Side-chain swaps in a nanobody against a cyclic diguanosine monophosphate-binding protein

The target is the cyclic diguanosine monophosphate-binding protein from Anaerobiospirillum.

Target sequence: MERRKYSRISLDLPGVLESEVQRKNYIVHVRDVSLKGAFVELANFEEDPHIFSGQRYTLVIQLQATTKIVMKMTCRHVSGKSLGLECNHVDPESISHLKRLVEMNIGRSDVLNRELNVLIKAQS

Starting nanobody, numbered sequentially along the chain: QLQLVESGGGLVQAGGSLRLSCTASGSTSIMGWFRQGPGKEREFVAVIMVRTGTTYYVDSVKGRFTISRDNAKNTLYLQMNSLKSEDTAVYYCAARPSRRSLDYYWGKGTRVTVSS

This is the structural model for those sequences.
């Protein structure tokens, strides 16, 4: 039985996927998020030629009026209208918000703290 | 299952021209060309929206490359003129079927080498 290598939480949160190259925003449902990536689903499917594996995006999850999670992502997998995203960079404020989001939803802050520390070291 | 067969790659001198072809085995909603140069990420080159004929190009090829499609033969073309050494890459035909999916199906690629 394969063990998971990172903490993930199942969600149903709205988000915005910003295309750096296209300068276009996509409304998504965030189905899954972790310190290393996210699984998102386009809210409205539209034929857009610029969505493909290898493209870079910024995922923005608005939690409150002044609180958001911003993650720099690379698309690694495309299936149907869903994208598997790998996290390349997360600023410290967003890491704190992600930690709090996980604590509120699953009560497993110890696992998340270890994941966040690894991610912070990898980005420095 | 959608199959894509590319042809037309080869060695060409800078300033020269080359025409790539790609035949699709089934229905498509988007067809296009992507490329991956030595040590680089795969990049978008040109696409055509099959239903509308709308085309998109990456800035570095505008005015030099022309994408076109023969609907009757379900065949995609890329006319590449004024080739530069920077255009050296494996060129991939890609297509999305008409089934409302973001999945691109990819060809095996055809190598284009532009020499000085």
């Amino acid at each position: 039985m394969e063990r998971r290598k990172y903490s993930r939480i199942s969600l149903d949160l709205p988000g915005v996927l910003e295309s750096e190259v296209q300068r276009k925003n996509y409304i998504v449902h965030v189905r899954d998020v972790s310190l290393k990536g996210a699984f998102v689903e386009l809210a409205n499917f539209e034929e857009d030629p610029h969505i493909f594996s290898g493209q870079r995006y910024t995922l923005v999850i608005q939690l409150q009026a002044t609180t958001k999670i911003v993650m720099k992502m690379t698309c690694r997998h495309v299936s149907g209208k869903s994208l598997g995203l790998e996290c390349n960079h997360v600023d410290p404020e967003s890491i704190s918000h992600l930690k709090r989001l996980v604590e509120m939803n699953i009560g497993r802050s110890d696992v998340l703290n270890r994941e966040l520390n690894v991610l912070i070291k990898a980005q420095s | 299952q959608l199959q894509l067969v590319e042809s037309g790659g080869g060695l060409v001198q800078a300033g020269g021209s080359l025409r790539l072809s790609c035949t699709a085995s089934g229905s498509t909603s988007i067809m296009g060309w992507f490329r991956q140069g030595p040590g680089k990420e795969r990049e978008f080159v040109a696409v055509i929206m099959v239903r509308t004929g709308t085309t998109y190009y990456v800035d570095s090829v505008k005015g030099r490359f022309t994408i076109s499609r023969d609907n009757a033969k379900n065949t995609l073309y890329l006319q590449m003129n004024s080739l530069k050494s920077e255009d050296t890459a494996v060129y991939y035909c890609a297509a999305r079927p008409s089934r409302r999916s973001l999945d691109y199906y990819w060809g095996k690629g055809t190598r284009v080498t532009v020499s000085s």

All structures and binding effects here come from computation, not from experiment.

Step 1. The binder's Arg96, which hydrogen-bonds to the backbone of target Asp48 and Ile51, goes to Tyr. This is predicted to impair binding severely, so the start remains the working design. No reliable pose emerges. A rigid, neutral ring probably cannot reach those backbone groups as a flexible, positive side chain can.

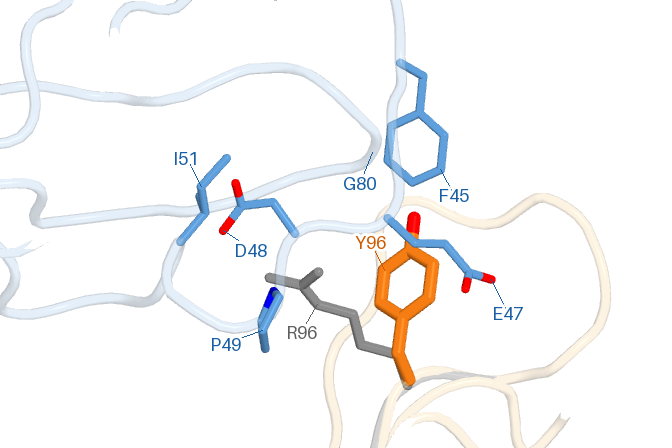
Arg96 to Tyr laid onto the earlier pose, with the old side chain gray, the new one orange and target residues, including Asp48 and Ile51, blue. Here and below, any dashes link polar atoms that lie close in one sampled model; the discussion ignores those that don't recur across predictions.

Step 2. Ser29 to Ala removes a binder hydroxyl that hydrogen-bonds to target Glu47. The modelled interaction gets much weaker, and Ser29 stays. The variant cannot be placed on the target with confidence. Since the two side chains differ only by that hydroxyl, its hydrogen bond likely helps hold the binder in position.

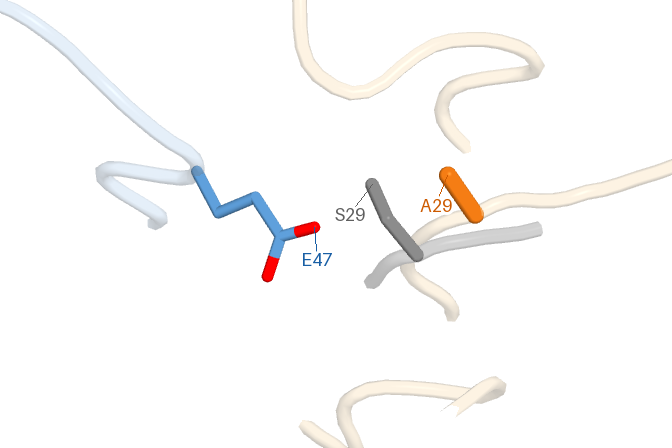
Ser29 to Ala, next to target Glu47.

Step 3. Leu102 to Tyr changes a binder residue that sits against target Leu42, Phe45, Ile51 and Lys81 and shares a backbone-to-backbone hydrogen bond with Gly80. The swap is predicted to improve binding and joins the working design. Tyrosine keeps those contacts and adds a hydrogen bond to the backbone of target Glu46, while binder Tyr104 loses its packing against target Pro49. The added bond may account for the gain, at least with these neighbours.

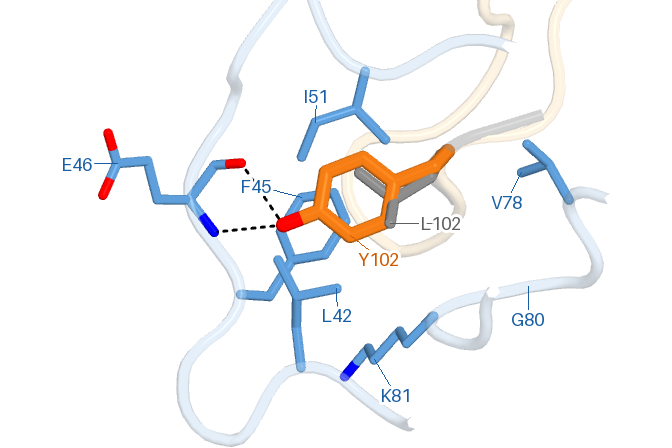
Leu102 to Tyr among target Leu42, Phe45, Glu46, Ile51 and Lys81.

Step 4. Tyr102 to Val puts a short, branched side chain on the binder where the ring meets that largely hydrophobic patch and bonds to target Glu46. Predicted binding falls sharply, so Tyr102 is kept. The model finds no dependable pose, possibly because valine is too short to reach across the patch.

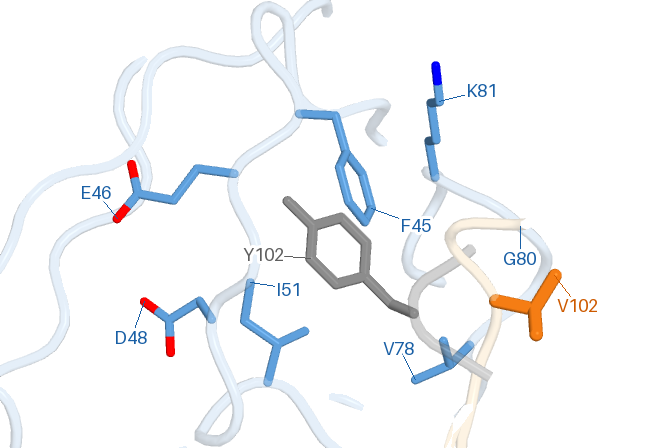
Tyr102 to Val laid onto the earlier pose, near target Phe45, Glu46 and Ile51.

Step 5. The binder's Tyr104 leans on target Phe52 and hydrogen-bonds to the backbone of Pro49. With Tyr104 to Glu, the modelled interaction gets stronger, and the swap is carried forward. Glutamate gives up the Pro49 bond but bonds to both the side chain and backbone of target Ser53, and it lies against Phe52, Ser53 and Val78. Binder Ile30, Ala94 and Arg96 also gain contact with Phe52, although binder Phe44 leaves it and Arg99 leaves target Glu47. The likely benefit is that a carboxylate is well suited to accepting hydrogen bonds from Ser53.

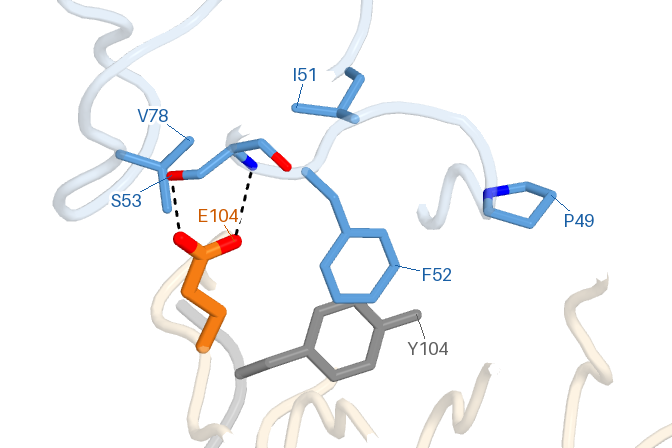
Tyr104 to Glu, with target Pro49, Phe52, Ser53 and Val78.

Step 6. Arg96 to Lys keeps the charge on a binder residue that bonds to the backbone of target Asp48 and Ile51 and now touches Phe52. Binding is predicted to improve, and Lys96 enters the working design. Lysine retains the Ile51 bond and the Phe52 contact but drops Asp48, while binder Arg99 regains target Glu47. A slimmer positive group may fit here more easily, though the contacts alone do not explain the gain.

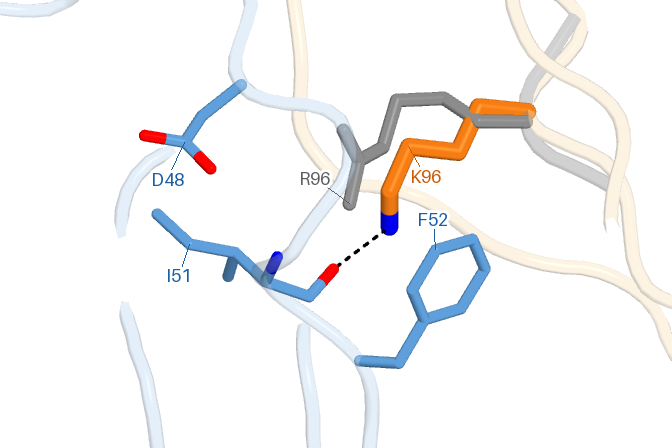
Arg96 to Lys beside target Asp48, Ile51 and Phe52.

Step 7. Arg99 to Leu replaces a charged binder side chain resting on target Glu47 with a hydrophobic one. The modelled interaction becomes far weaker, so Arg99 stays. Leucine only grazes target Phe45. Binder Ser29 loses its bond to Glu47, which forms a salt bridge with binder Arg51, and binder Tyr102 loses a contact with target Val78. That wider rearrangement may be what makes leucine costly.

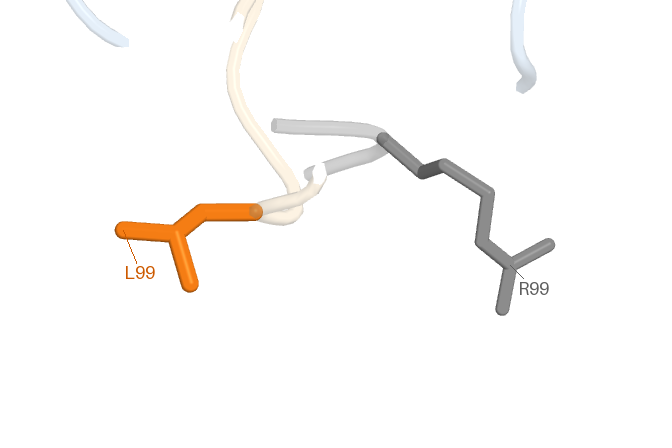
Arg99 to Leu, with the old binder laid onto the new pose and no target residue near enough to draw.

Step 8. Tyr102 to Leu restores the binder's starting residue, replacing a ring that touches target Leu42, Phe45, Ile51, Val78 and Lys81 and bonds to the Glu46 backbone. This is predicted to improve binding, and the working design takes Leu102. The Glu46 bond goes, but leucine holds the other contacts and adds packing against target Gly80 and Leu83. Binder Phe34 and Phe44 reach target Gln55 and Gln22, respectively, while binder Ile30 and Ser101 lose contacts. The preference from step 3 has reversed, perhaps because Glu104 and Lys96 now seat the loop so that leucine fits more closely.

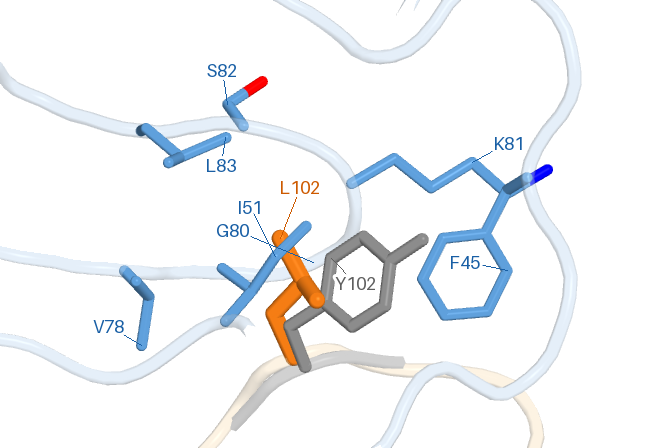
Tyr102 to Leu among target Phe45, Ile51, Val78, Gly80 and Leu83.

Step 9. Glu104 to Arg flips the charge of the binder residue that bonds to target Ser53 and touches Phe52 and Val78. A large loss of binding is predicted, and Glu104 is retained. There is no trustworthy pose to inspect. Arginine cannot accept hydrogen bonds as glutamate does, and its long, positive side chain may also suit this spot poorly.

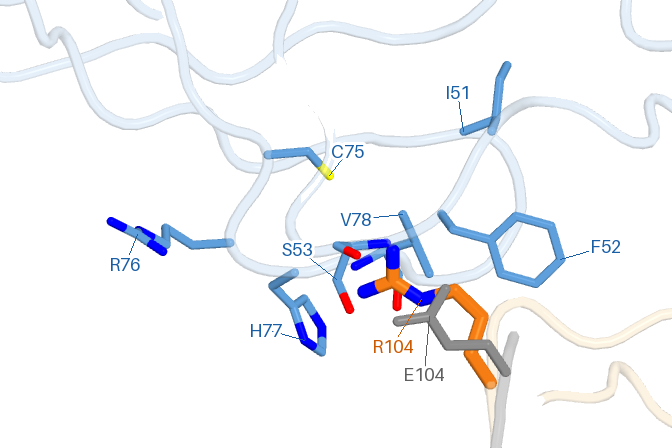
Glu104 to Arg laid onto the earlier pose, near target Phe52, Ser53, Arg76 and Val78.

Step 10. Leu102 to Phe puts an aromatic ring where the binder's leucine nestles among target Leu42, Phe45, Ile51, Val78 and Leu83. The modelled interaction gets weaker, so leucine stays. Phenylalanine reaches the same hydrophobic residues and keeps the backbone bond to target Gly80, but no longer packs against that glycine, and binder Phe44 loses target Gln22. The ring may fit less snugly, and it lacks tyrosine's hydroxyl as compensation.

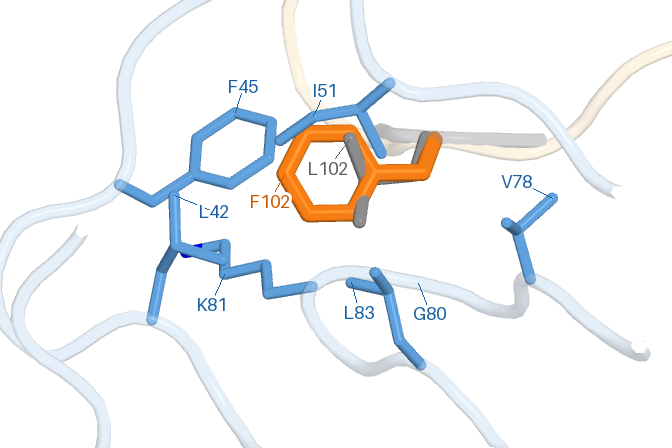
Leu102 to Phe, with target Leu42, Phe45, Ile51, Val78 and Leu83.

Step 11. Arg99 to Ala trims the binder side chain on target Glu47 down to a methyl group. Predicted binding is essentially unchanged, and the working design keeps arginine. Alanine still touches Glu47, while the binder's contacts with target Gln55 and Gln22 disappear at no clear cost. The charge at 99 thus seems dispensable, which points to leucine's shape or hydrophobic bulk as the problem in step 7.

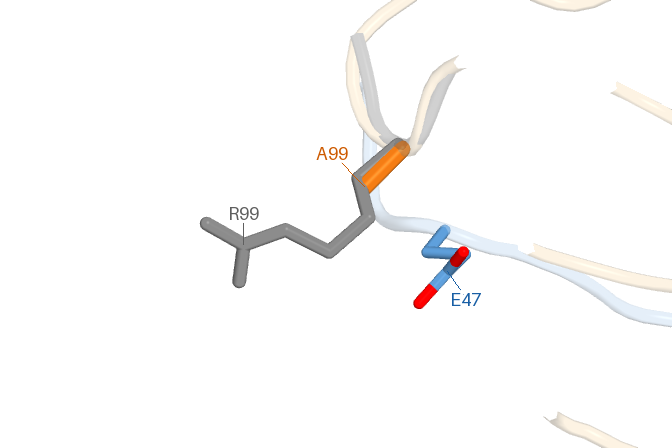
Arg99 to Ala beside target Glu47.

Step 12. Arg99 to Lys offers target Glu47 a different positive group from the same binder position. The modelled interaction stays about level, and the swap is not adopted. Lysine maintains the Glu47 contact, though binder Phe44 slips off target Gln22. This position apparently accommodates either a small side chain or a long, flexible one.

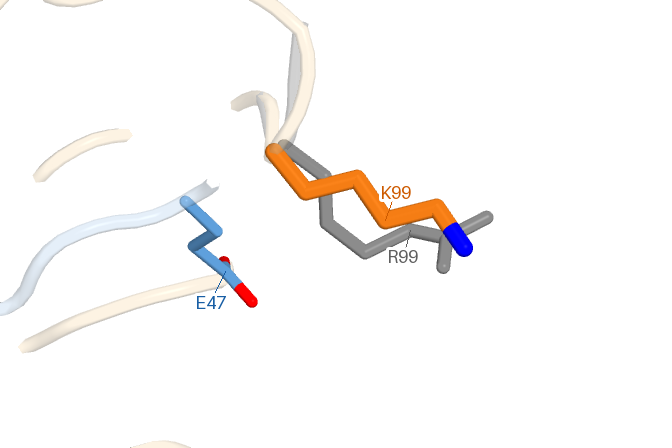
Arg99 to Lys beside target Glu47.

Step 13. Tyr56 to Leu takes away a binder ring that lies against target Pro49 and His50. The swap is predicted to impair binding greatly, and Tyr56 remains. Leucine touches target Gln22 instead. Binder Phe44, Val47 and Met49 pick up new contacts, but Ser29 loses its bond to target Glu47, and Ile30 comes off both Glu47 and Pro49. Aromatic faces pair well with proline and histidine, so this tyrosine probably helps align the interface.

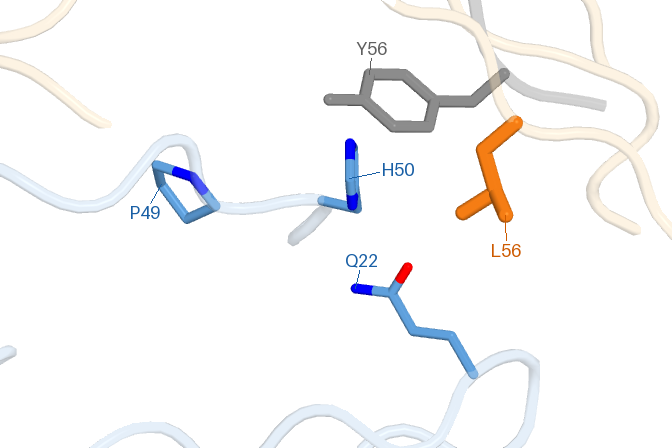
Tyr56 to Leu, with target Gln22, Pro49 and His50.

Step 14. The binder's Ile30 rests on target Glu47 and Pro49. With Ile30 to Tyr, the modelled interaction weakens, so isoleucine is kept. Tyrosine lands on target Asp48 and His50. New contacts form elsewhere, but binder Ser29 and Met49 lose Glu47, and binder Val47 loses Pro49. The larger ring seems to push the binder out of register with this target loop.

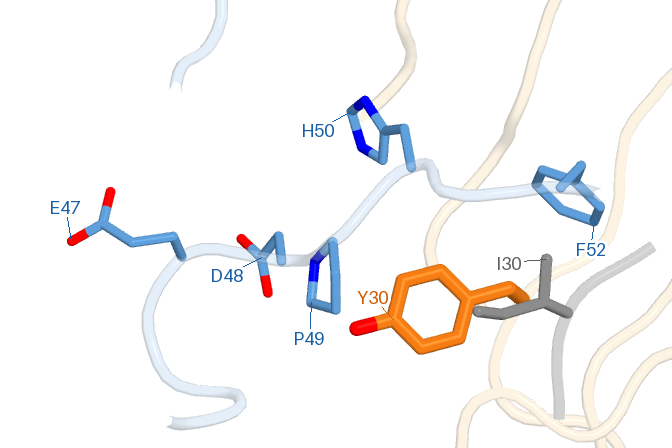
Ile30 to Tyr along target Glu47, Asp48, Pro49 and His50.

Step 15. Arg51 to Lys alters a binder residue with no consistent target contact. It makes little difference to predicted binding, and Arg51 stays. Lysine finds no lasting partner either, which is presumably why the two are interchangeable.

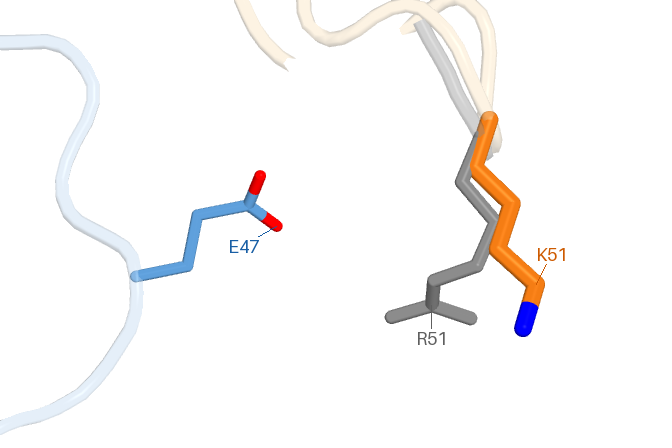
Arg51 to Lys, shown with target Glu47.

Step 16. Leu102 to Ile moves the branch point of the binder side chain that fills the hydrophobic patch and touches target Gly80. This is predicted to impair binding, and the working design is unchanged. Like phenylalanine, isoleucine keeps the hydrophobic partners and the backbone bond but stops packing against Gly80, which binder Ser101 now touches. Since the two isomers are the same size, shape is the likely cause.

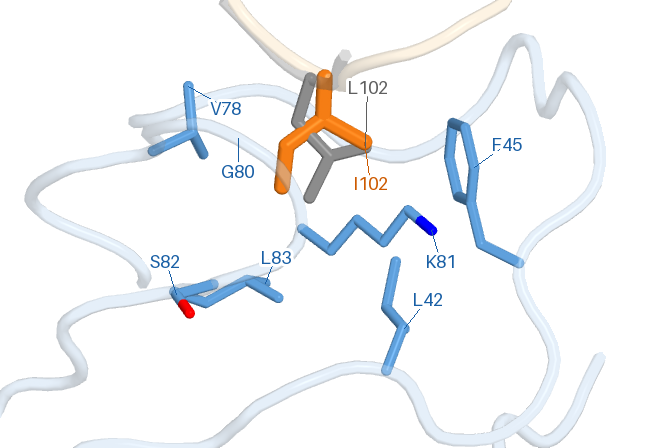
Leu102 to Ile among target Leu42, Phe45, Val78, Gly80 and Leu83.

Step 17. Ser101 to Arg lengthens a binder residue that only brushes target Phe45 and Gly80. The modelled interaction is about as strong as before, so serine stays. Arginine does settle against Gly80, but it forms no salt bridge, and much of its length may simply face solvent.

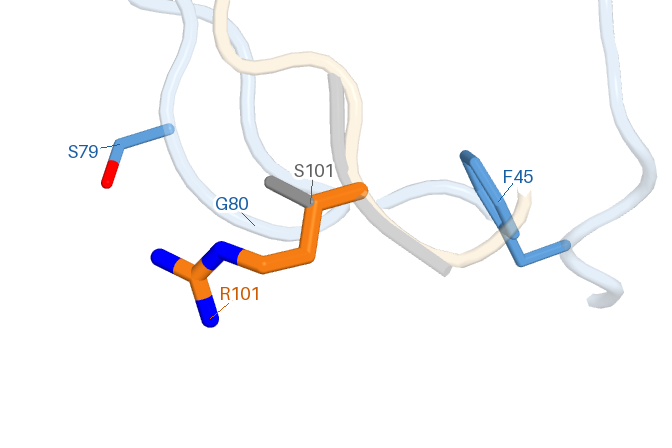
Ser101 to Arg near target Phe45, Ser79 and Gly80.

Step 18. Leu102 to Thr places a small polar residue where the binder meets target Leu42, Phe45, Ile51, Val78 and Leu83. Binding is predicted to suffer heavily, and Leu102 is retained. No convincing pose is found. Threonine shares valine's short, branched shape, so it probably underfills the patch while bringing a hydroxyl into nonpolar surroundings.

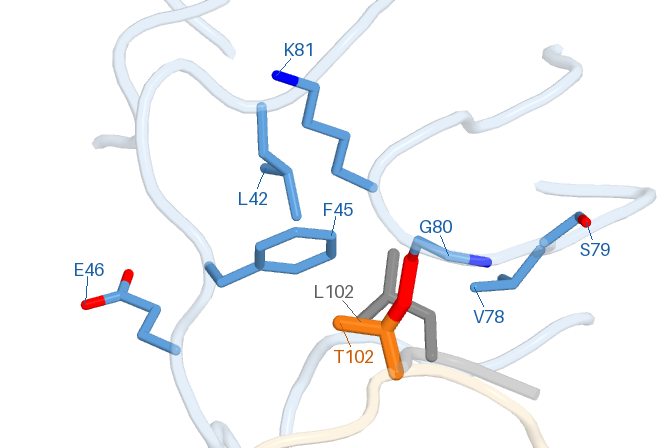
Leu102 to Thr laid onto the earlier pose, near target Leu42, Phe45, Val78 and Gly80.

The best design overall is the one from step 8, which is predicted to bind far better than the start. It carries Arg96 to Lys and Tyr104 to Glu, with position 102 back at leucine.

Final sequence: QLQLVESGGGLVQAGGSLRLSCTASGSTSIMGWFRQGPGKEREFVAVIMVRTGTTYYVDSVKGRFTISRDNAKNTLYLQMNSLKSEDTAVYYCAAKPSRRSLDEYWGKGTRVTVSS

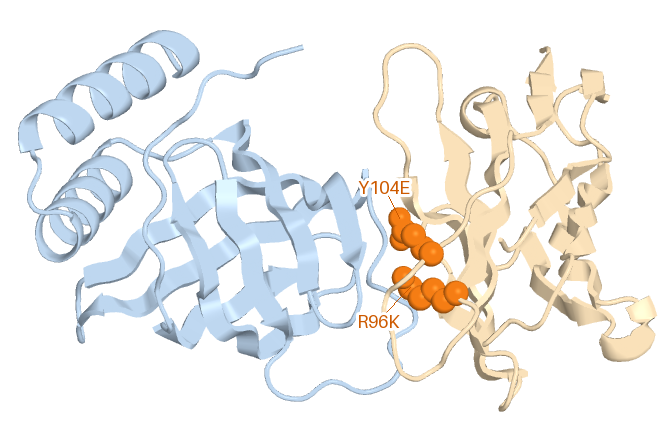
The whole final complex, with the target pale blue, the binder pale orange and the side chains that differ from the start as orange spheres.

The predictions favor a binder that grips the target loop from Phe45 to Ser53 and fills the hydrophobic patch beside it. The preferred polar anchors on the binder are a hydroxyl at 29 for target Glu47, lysine at 96 for the Ile51 backbone, and glutamate at 104 for Ser53. Around them, binder Ile30, Val47, Met49 and the aromatic Tyr56 cover target Pro49, while binder Phe34, Ala94 and Trp106 help enclose target Phe52. At binder position 102, leucine is favored once Lys96 and Glu104 are present. Tyrosine leads without them, so a position is worth revisiting after its neighbours change.

The predictions disfavor valine and threonine at 102 strongly, and isoleucine and phenylalanine less so. They also argue against tyrosine at 30 or 96, alanine at 29, leucine at 56 or 99, and arginine at 104. There is more freedom at the margins, where lysine at 51, alanine or lysine at 99, and arginine at 101 each leave modelled binding about the same.